Interviewer: A phenylalanine on one of the target's helices sits at the heart of this site. The target is a LysR family transcriptional regulator from Gammaproteobacteria, and the binder is a 91-residue minibinder.

The target sequence is: MRVFEAAARNESFAAAAEELFITASAVSHQIKTLEQFLGLVLFRRNKRKVELTPIGHQYLVSVKHALDEI

The starting design is: SPEEREALRAEVSTLLDYQEKAIRKLREIREKGLESEEGREEFRFYAELFRDLKRMAIYAIRKMSPSDAAEAKRRLESLTKEFEEEIRKAQ

Computed backbone of the complex, before any changes:
Amino acid sequence: MRVFEAAARNESFAAAAEELFITASAVSHQIKTLEQFLGLVLFRRNKRKVELTPIGHQYLVSVKHALDEI
Amino acid sequence: SPEEREALRAEVSTLLDYQEKAIRKLREIREKGLESEEGREEFRFYAELFRDLKRMAIYAIRKMSPSDAAEAKRRLESLTKEFEEEIRKAQ
């Protein structure tokens, strides 16, 4: 869930990767795996940015609650 | 409101369904074998996903009526036992 939240907040897989000290490829792979698991499209490309879909915004709300319980 | 109760029940049911699916993924990965680093990393991914889904479910259950919460908690406990068994088998 940290990877998803970081990617959403940064609007960039590369920036999320830098923040989390992992590769951009690892971020992309984890997001793709999560989307396939949920059967949902959480991100889309808009020009040169990665941004949440409407369903992605709903999932972010749930993820933030889970992260705040740490 | 009845609409809010139904929405909350659906949210919790969906989170528990995803937890059940995560357990099936863990079992499938373990049964294929954990000899490769790729298999172990995949197993770790779904284990972490299960734990996150559980935290989300616990948060949502806190908002339920006592009777709805009791039902959801029983299912969550059962899924947690299954998860812990898969973790133990992978050691």

How do they meet?

Designer: Every verdict on binding here, like every structure, comes from computation rather than measurement. That phenylalanine, target F37, is surrounded by Y18, K21, A22 and K25 from the binder's first helix and Y46 and L49 from its second. Along the second helix, binder F45 lies against target Q30, T33 and L34, while binder D52, R55, M56, Y59 and R62 reach target M1 and the stretch from S62 to E69. Each variant is compared with the working design, the best one so far.

Interviewer: What happens with Y46L and R62Y?

Designer: The variant ranks far lower. In the starting design, binder Y46 rests against target F37 and binder R62 forms a salt bridge with target E69. The swaps remove an aromatic ring from one site and a positive charge from the other. Either could matter, but the variant cannot be placed reliably on the target, so its contacts are unknown.

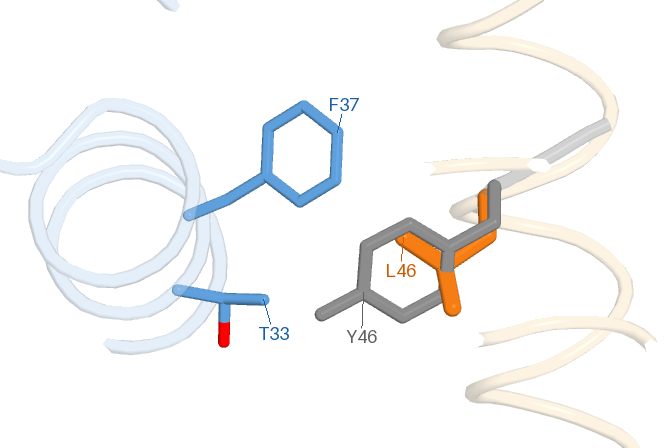
Y46L beside target T33 and F37, with the old side chain gray, the new one orange and target residues blue. Here and below, any dashes link polar atoms that lie close in one sampled model; the text follows the consensus of the predictions, so the two can differ.

Interviewer: And Y18W with K25L, on the first helix?

Designer: Predicted binding is improved, and this becomes the working design. Binder W18 gives up the tyrosine's hydrogen bond to the backbone of target L38, but still touches F37 and L38 and now reaches L40. Binder L25 meets F37 as the lysine did, and binder L53 joins in. A fuller hydrophobic enclosure probably helps, though neither swap can be credited alone.

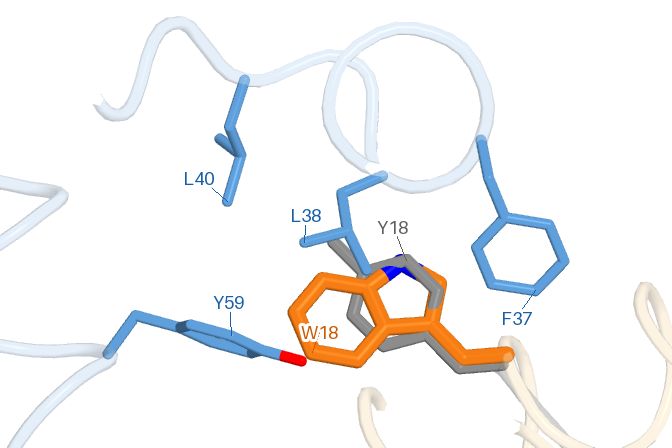
Y18W with target F37, L38, L40 and Y59.

Interviewer: What about L25V and Y46L?

Designer: That pair is predicted to be very damaging. Binder L25 and Y46 both flank target F37, and smaller side chains may leave gaps around its ring. That is only an inference, since no dependable bound arrangement emerges.

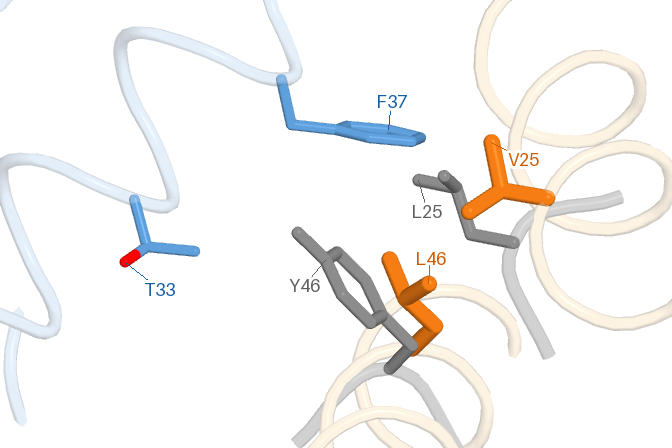
Y46L and L25V near target T33 and F37.

Interviewer: How do R9I, E11K, D17N and R55K fare together?

Designer: They rank higher, and all four are carried forward. On the first helix, binder E11 only grazes target S62, whereas K11 hydrogen bonds to it. On the second, K55 keeps the arginine's contact with target A66, and binder M56 picks up its contact with target V63 again. Positions 9 and 17 have no lasting contact before or after. The new hydrogen bond is a plausible contributor, but nothing isolates it.

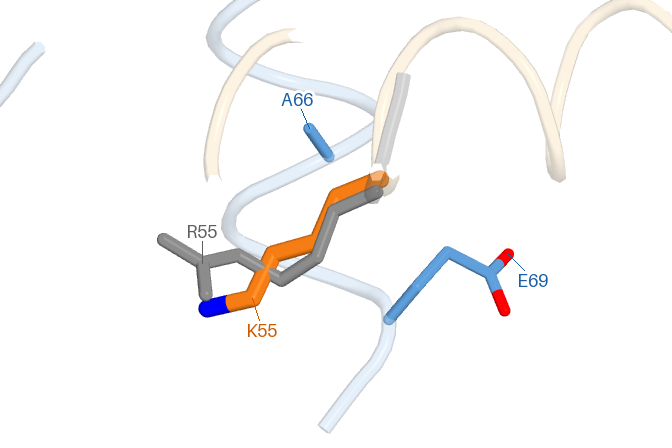
R55K beside target A66 and E69.

Interviewer: What do L8G and S13T do?

Designer: Predicted binding is essentially unchanged, so the working design stays as it is. Neither first-helix position engages the target, with the old side chains or the new. Glycine often destabilizes a helix, but no such cost is apparent in this pair.

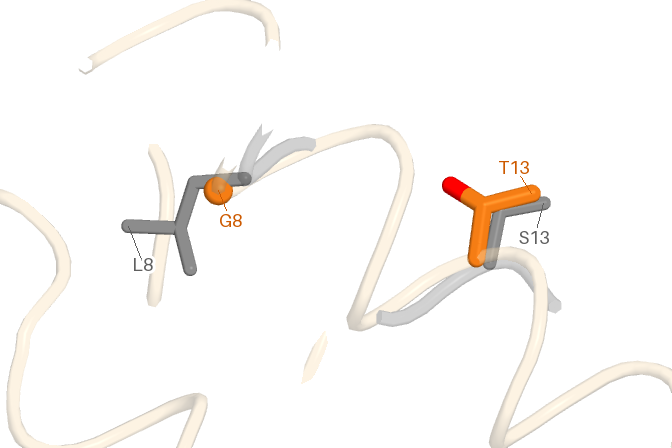
L8G and S13T, with no target residue near enough to draw.

Interviewer: And F45A with Y59N, on the second helix?

Designer: The modelled interface deteriorates sharply. Binder F45 covers target Q30 and T33, and alanine falls short of both. Binder Y59 lies against target H65 and hydrogen bonds to it here; N59 still touches H65, bonds to its backbone and also meets E69. Losing the phenylalanine's broad surface is the more visible cost, although the smaller residue at 59 may contribute.

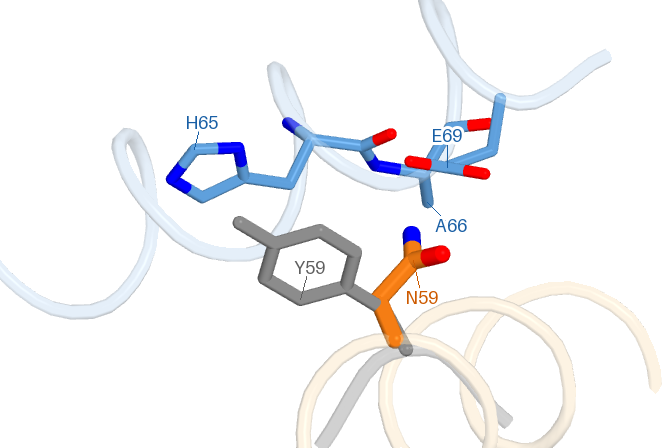
Y59N with target H65, A66 and E69.

Interviewer: What comes of Y46I and R62H?

Designer: By the model, this variant is much less likely to bind. Where binder Y46 sits against target F37, isoleucine only brushes it. Binder R62 has no persistent contact in this working design, and histidine makes none either. That points toward position 46, where a short, branched side chain seems a poor substitute for a ring.

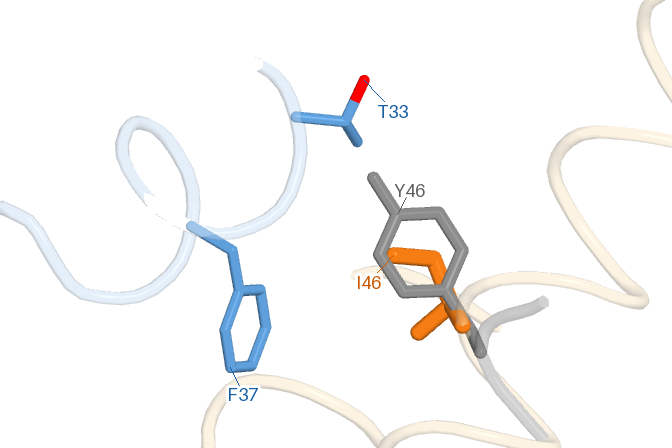
Y46I near target T33 and F37.

Interviewer: How about A60D and K63R?

Designer: The pair is predicted to be advantageous, and both swaps enter the working design. These second-helix positions make no steady contact with the target before or after, so the contacts do not explain the gain.

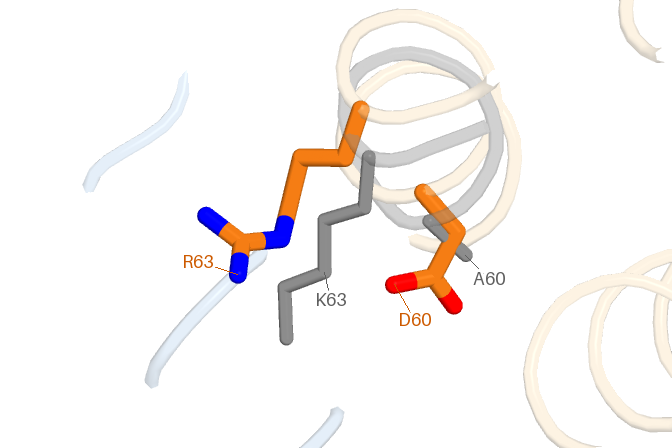
A60D and K63R, with no target residue within drawing range.

Interviewer: What is the result of K21M with R62W?

Designer: Predicted binding is greatly reduced. Binder K21 both leans on target F37 and hydrogen bonds to its backbone. Methionine preserves the packing but has no side-chain donor for that bond. Binder R62, which pairs with target E69 in the current working design, becomes a tryptophan with no stable contact. Either lost polar interaction could account for the drop.

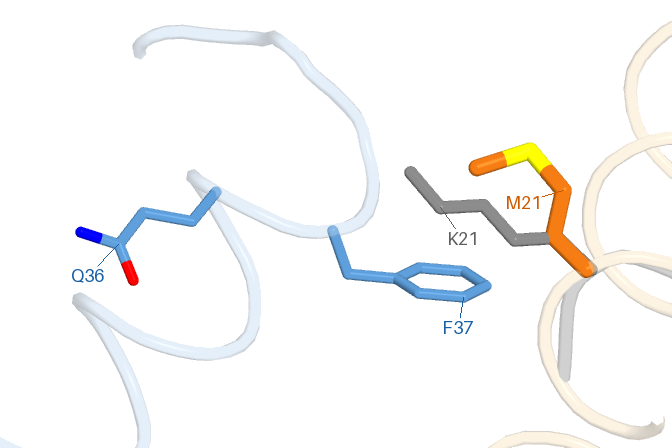
K21M beside target Q36 and F37.

Interviewer: And K21L, D52Q, K55L and Y59Q together?

Designer: They rank far lower. In the working design, binder K21 and D52 hydrogen bond to the backbones of target F37 and M1, while binder K55 and Y59 touch target A66 and H65. The swaps remove charges and a ring across a wide area, but without a trustworthy model of the complex, the loss cannot be traced to any one.

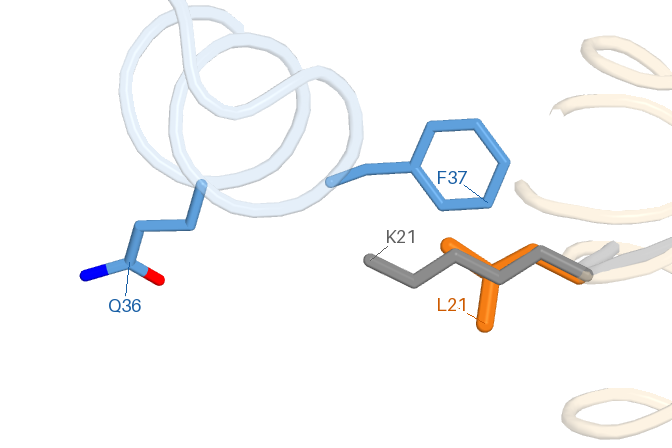
K21L near target Q36 and F37, with the variant laid onto the earlier design's pose.

Interviewer: What about F45H, K55V, M56Q and Y59T?

Designer: This set is predicted to be severely damaging. Binder F45 normally covers target Q30, T33 and L34, and binder M56 nestles against the target's Y59, S62 and V63. Both become more polar, while the side chains facing target A66 and H65 shorten. Valine and threonine also suit helices less well. These are possible reasons only, as the variant's placement is uncertain.

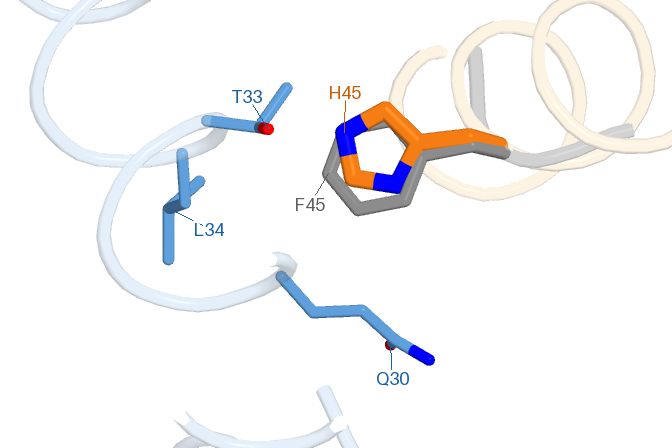
F45H near target Q30, T33 and L34, with the variant superimposed on the earlier design's pose.

Interviewer: How do L49Y and M56F compare?

Designer: The model makes binding far less likely. Binder L49 fits against target L34 and F37, and binder M56 against target Y59, S62 and V63. Bulky, rigid rings may crowd spaces that suit leucine and methionine, though there is no reliable structure to confirm it.

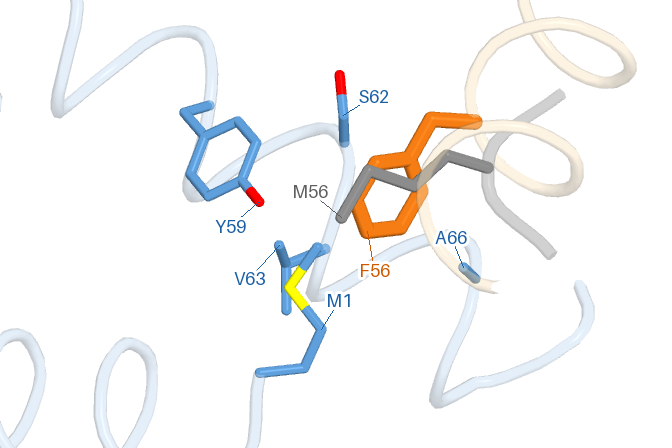
M56F among target M1, Y59, S62, V63 and A66.

Interviewer: And K11Y with Y46V?

Designer: That variant ranks much lower. It replaces the binder lysine that bonds to target S62 and the tyrosine that flanks target F37, and its new contacts cannot be assigned with confidence. Leucine, isoleucine and valine at 46 all accompany large losses, which suggests the tyrosine matters, although each comes with another swap.

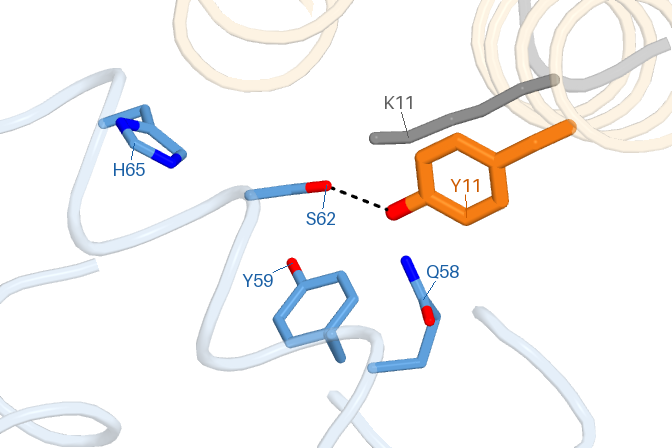
K11Y with target Q58, Y59, S62 and H65.

Interviewer: What happens with K21L and I58N?

Designer: The modelled interface deteriorates markedly. Binder L21 stays against target F37 but, like methionine, cannot make the lysine's hydrogen bond. Binder I58 only skims target E69, and asparagine has no regular contact. Since that touch is so light, the missing bond at 21 seems the likelier cause.

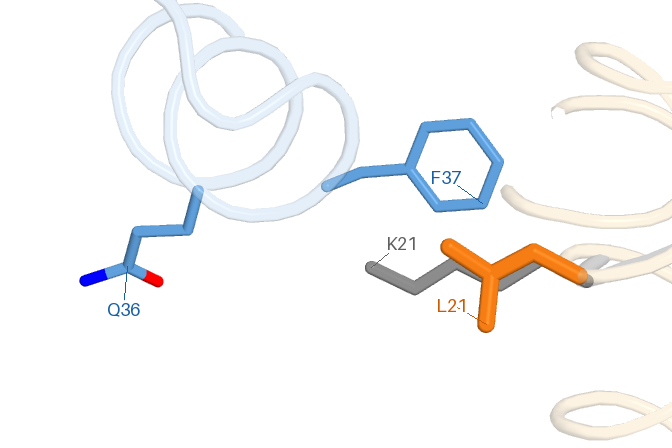
K21L beside target Q36 and F37.

Interviewer: What do K21Y and Y59N give?

Designer: Predicted binding is strongly reduced. Binder Y21 also touches target F37 without bonding to its backbone. Binder N59 keeps contact with target H65 and adds a hydrogen bond to its backbone, but binder K55 loses contact with target A66. The new bond apparently does not make up for what is lost.

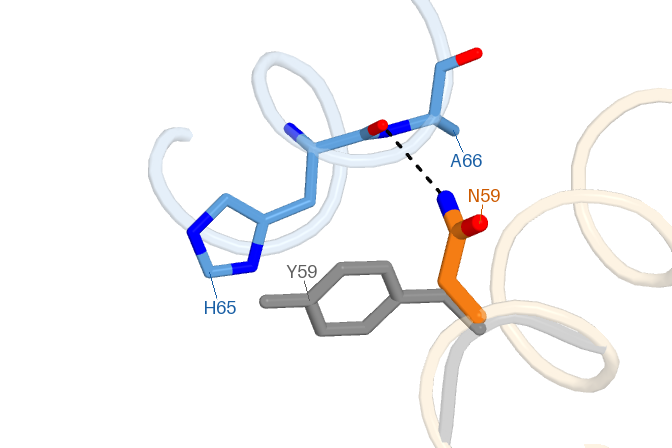
Y59N beside target H65 and A66.

Interviewer: And W18Y, M56Q, I58T and Y59R?

Designer: Together they rank far lower. Binder Y18 recovers its bond to the backbone of target L38 but no longer reaches L40. Binder Q56 hydrogen bonds to target S62 and touches A66, giving up the methionine's packing against target Y59 and V63. Binder R59 stays on target H65, T58 loses the faint touch on E69, and binder K55 leaves A66. Trading hydrophobic contact for hydrogen bonds looks unfavorable here, though the swaps cannot be separated.

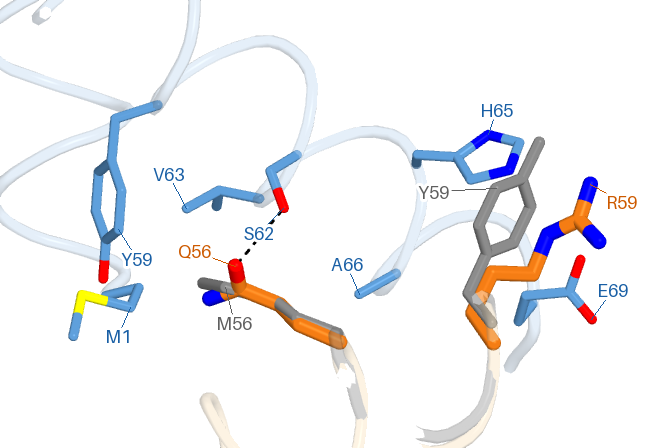
M56Q and Y59R with target M1, Y59, S62, V63, H65, A66 and E69.

Interviewer: Which design is best overall?

Designer: The one carrying Y18W, K25L, R9I, E11K, D17N, R55K, A60D and K63R. It ranks far higher than the start, and its interface is predicted with confidence.

Its sequence is: SPEEREALIAKVSTLLNWQEKAIRLLREIREKGLESEEGREEFRFYAELFRDLKKMAIYDIRRMSPSDAAEAKRRLESLTKEFEEEIRKAQ

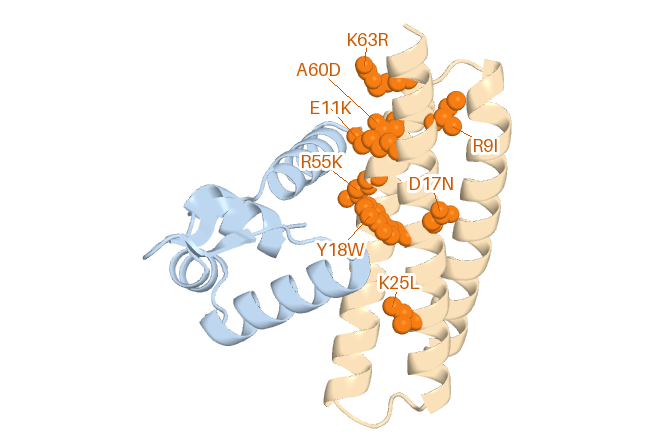
The whole final complex, with the target pale blue, the binder pale orange and side chains that differ from the start as orange spheres.

Interviewer: So what does this target want from a binder?

Designer: The predictions favor a close hydrophobic enclosure for target F37, built from binder W18, A22, L25, Y46, L49 and L53, with the tryptophan extending to target L40. Alongside it, they favor an aromatic ring at binder 45 over target Q30, T33 and L34, a flexible nonpolar methionine at 56 against target Y59 and V63, and a tyrosine at binder 59 against target H65.

The favored polar contacts are binder K21 to the backbone of target F37, K11 to target S62, D52 to the backbone of target M1 and, less consistently, R62 to target E69, with binder K55 resting on target A66.

The predictions argue against shrinking 45 or 46, replacing the lysine at 21 with a side chain that only packs, putting rings at both 49 and 56, or making 56 polar. Because every variant combines swaps, these preferences are inferences, best supported at 21 and 46, where different replacements point the same way.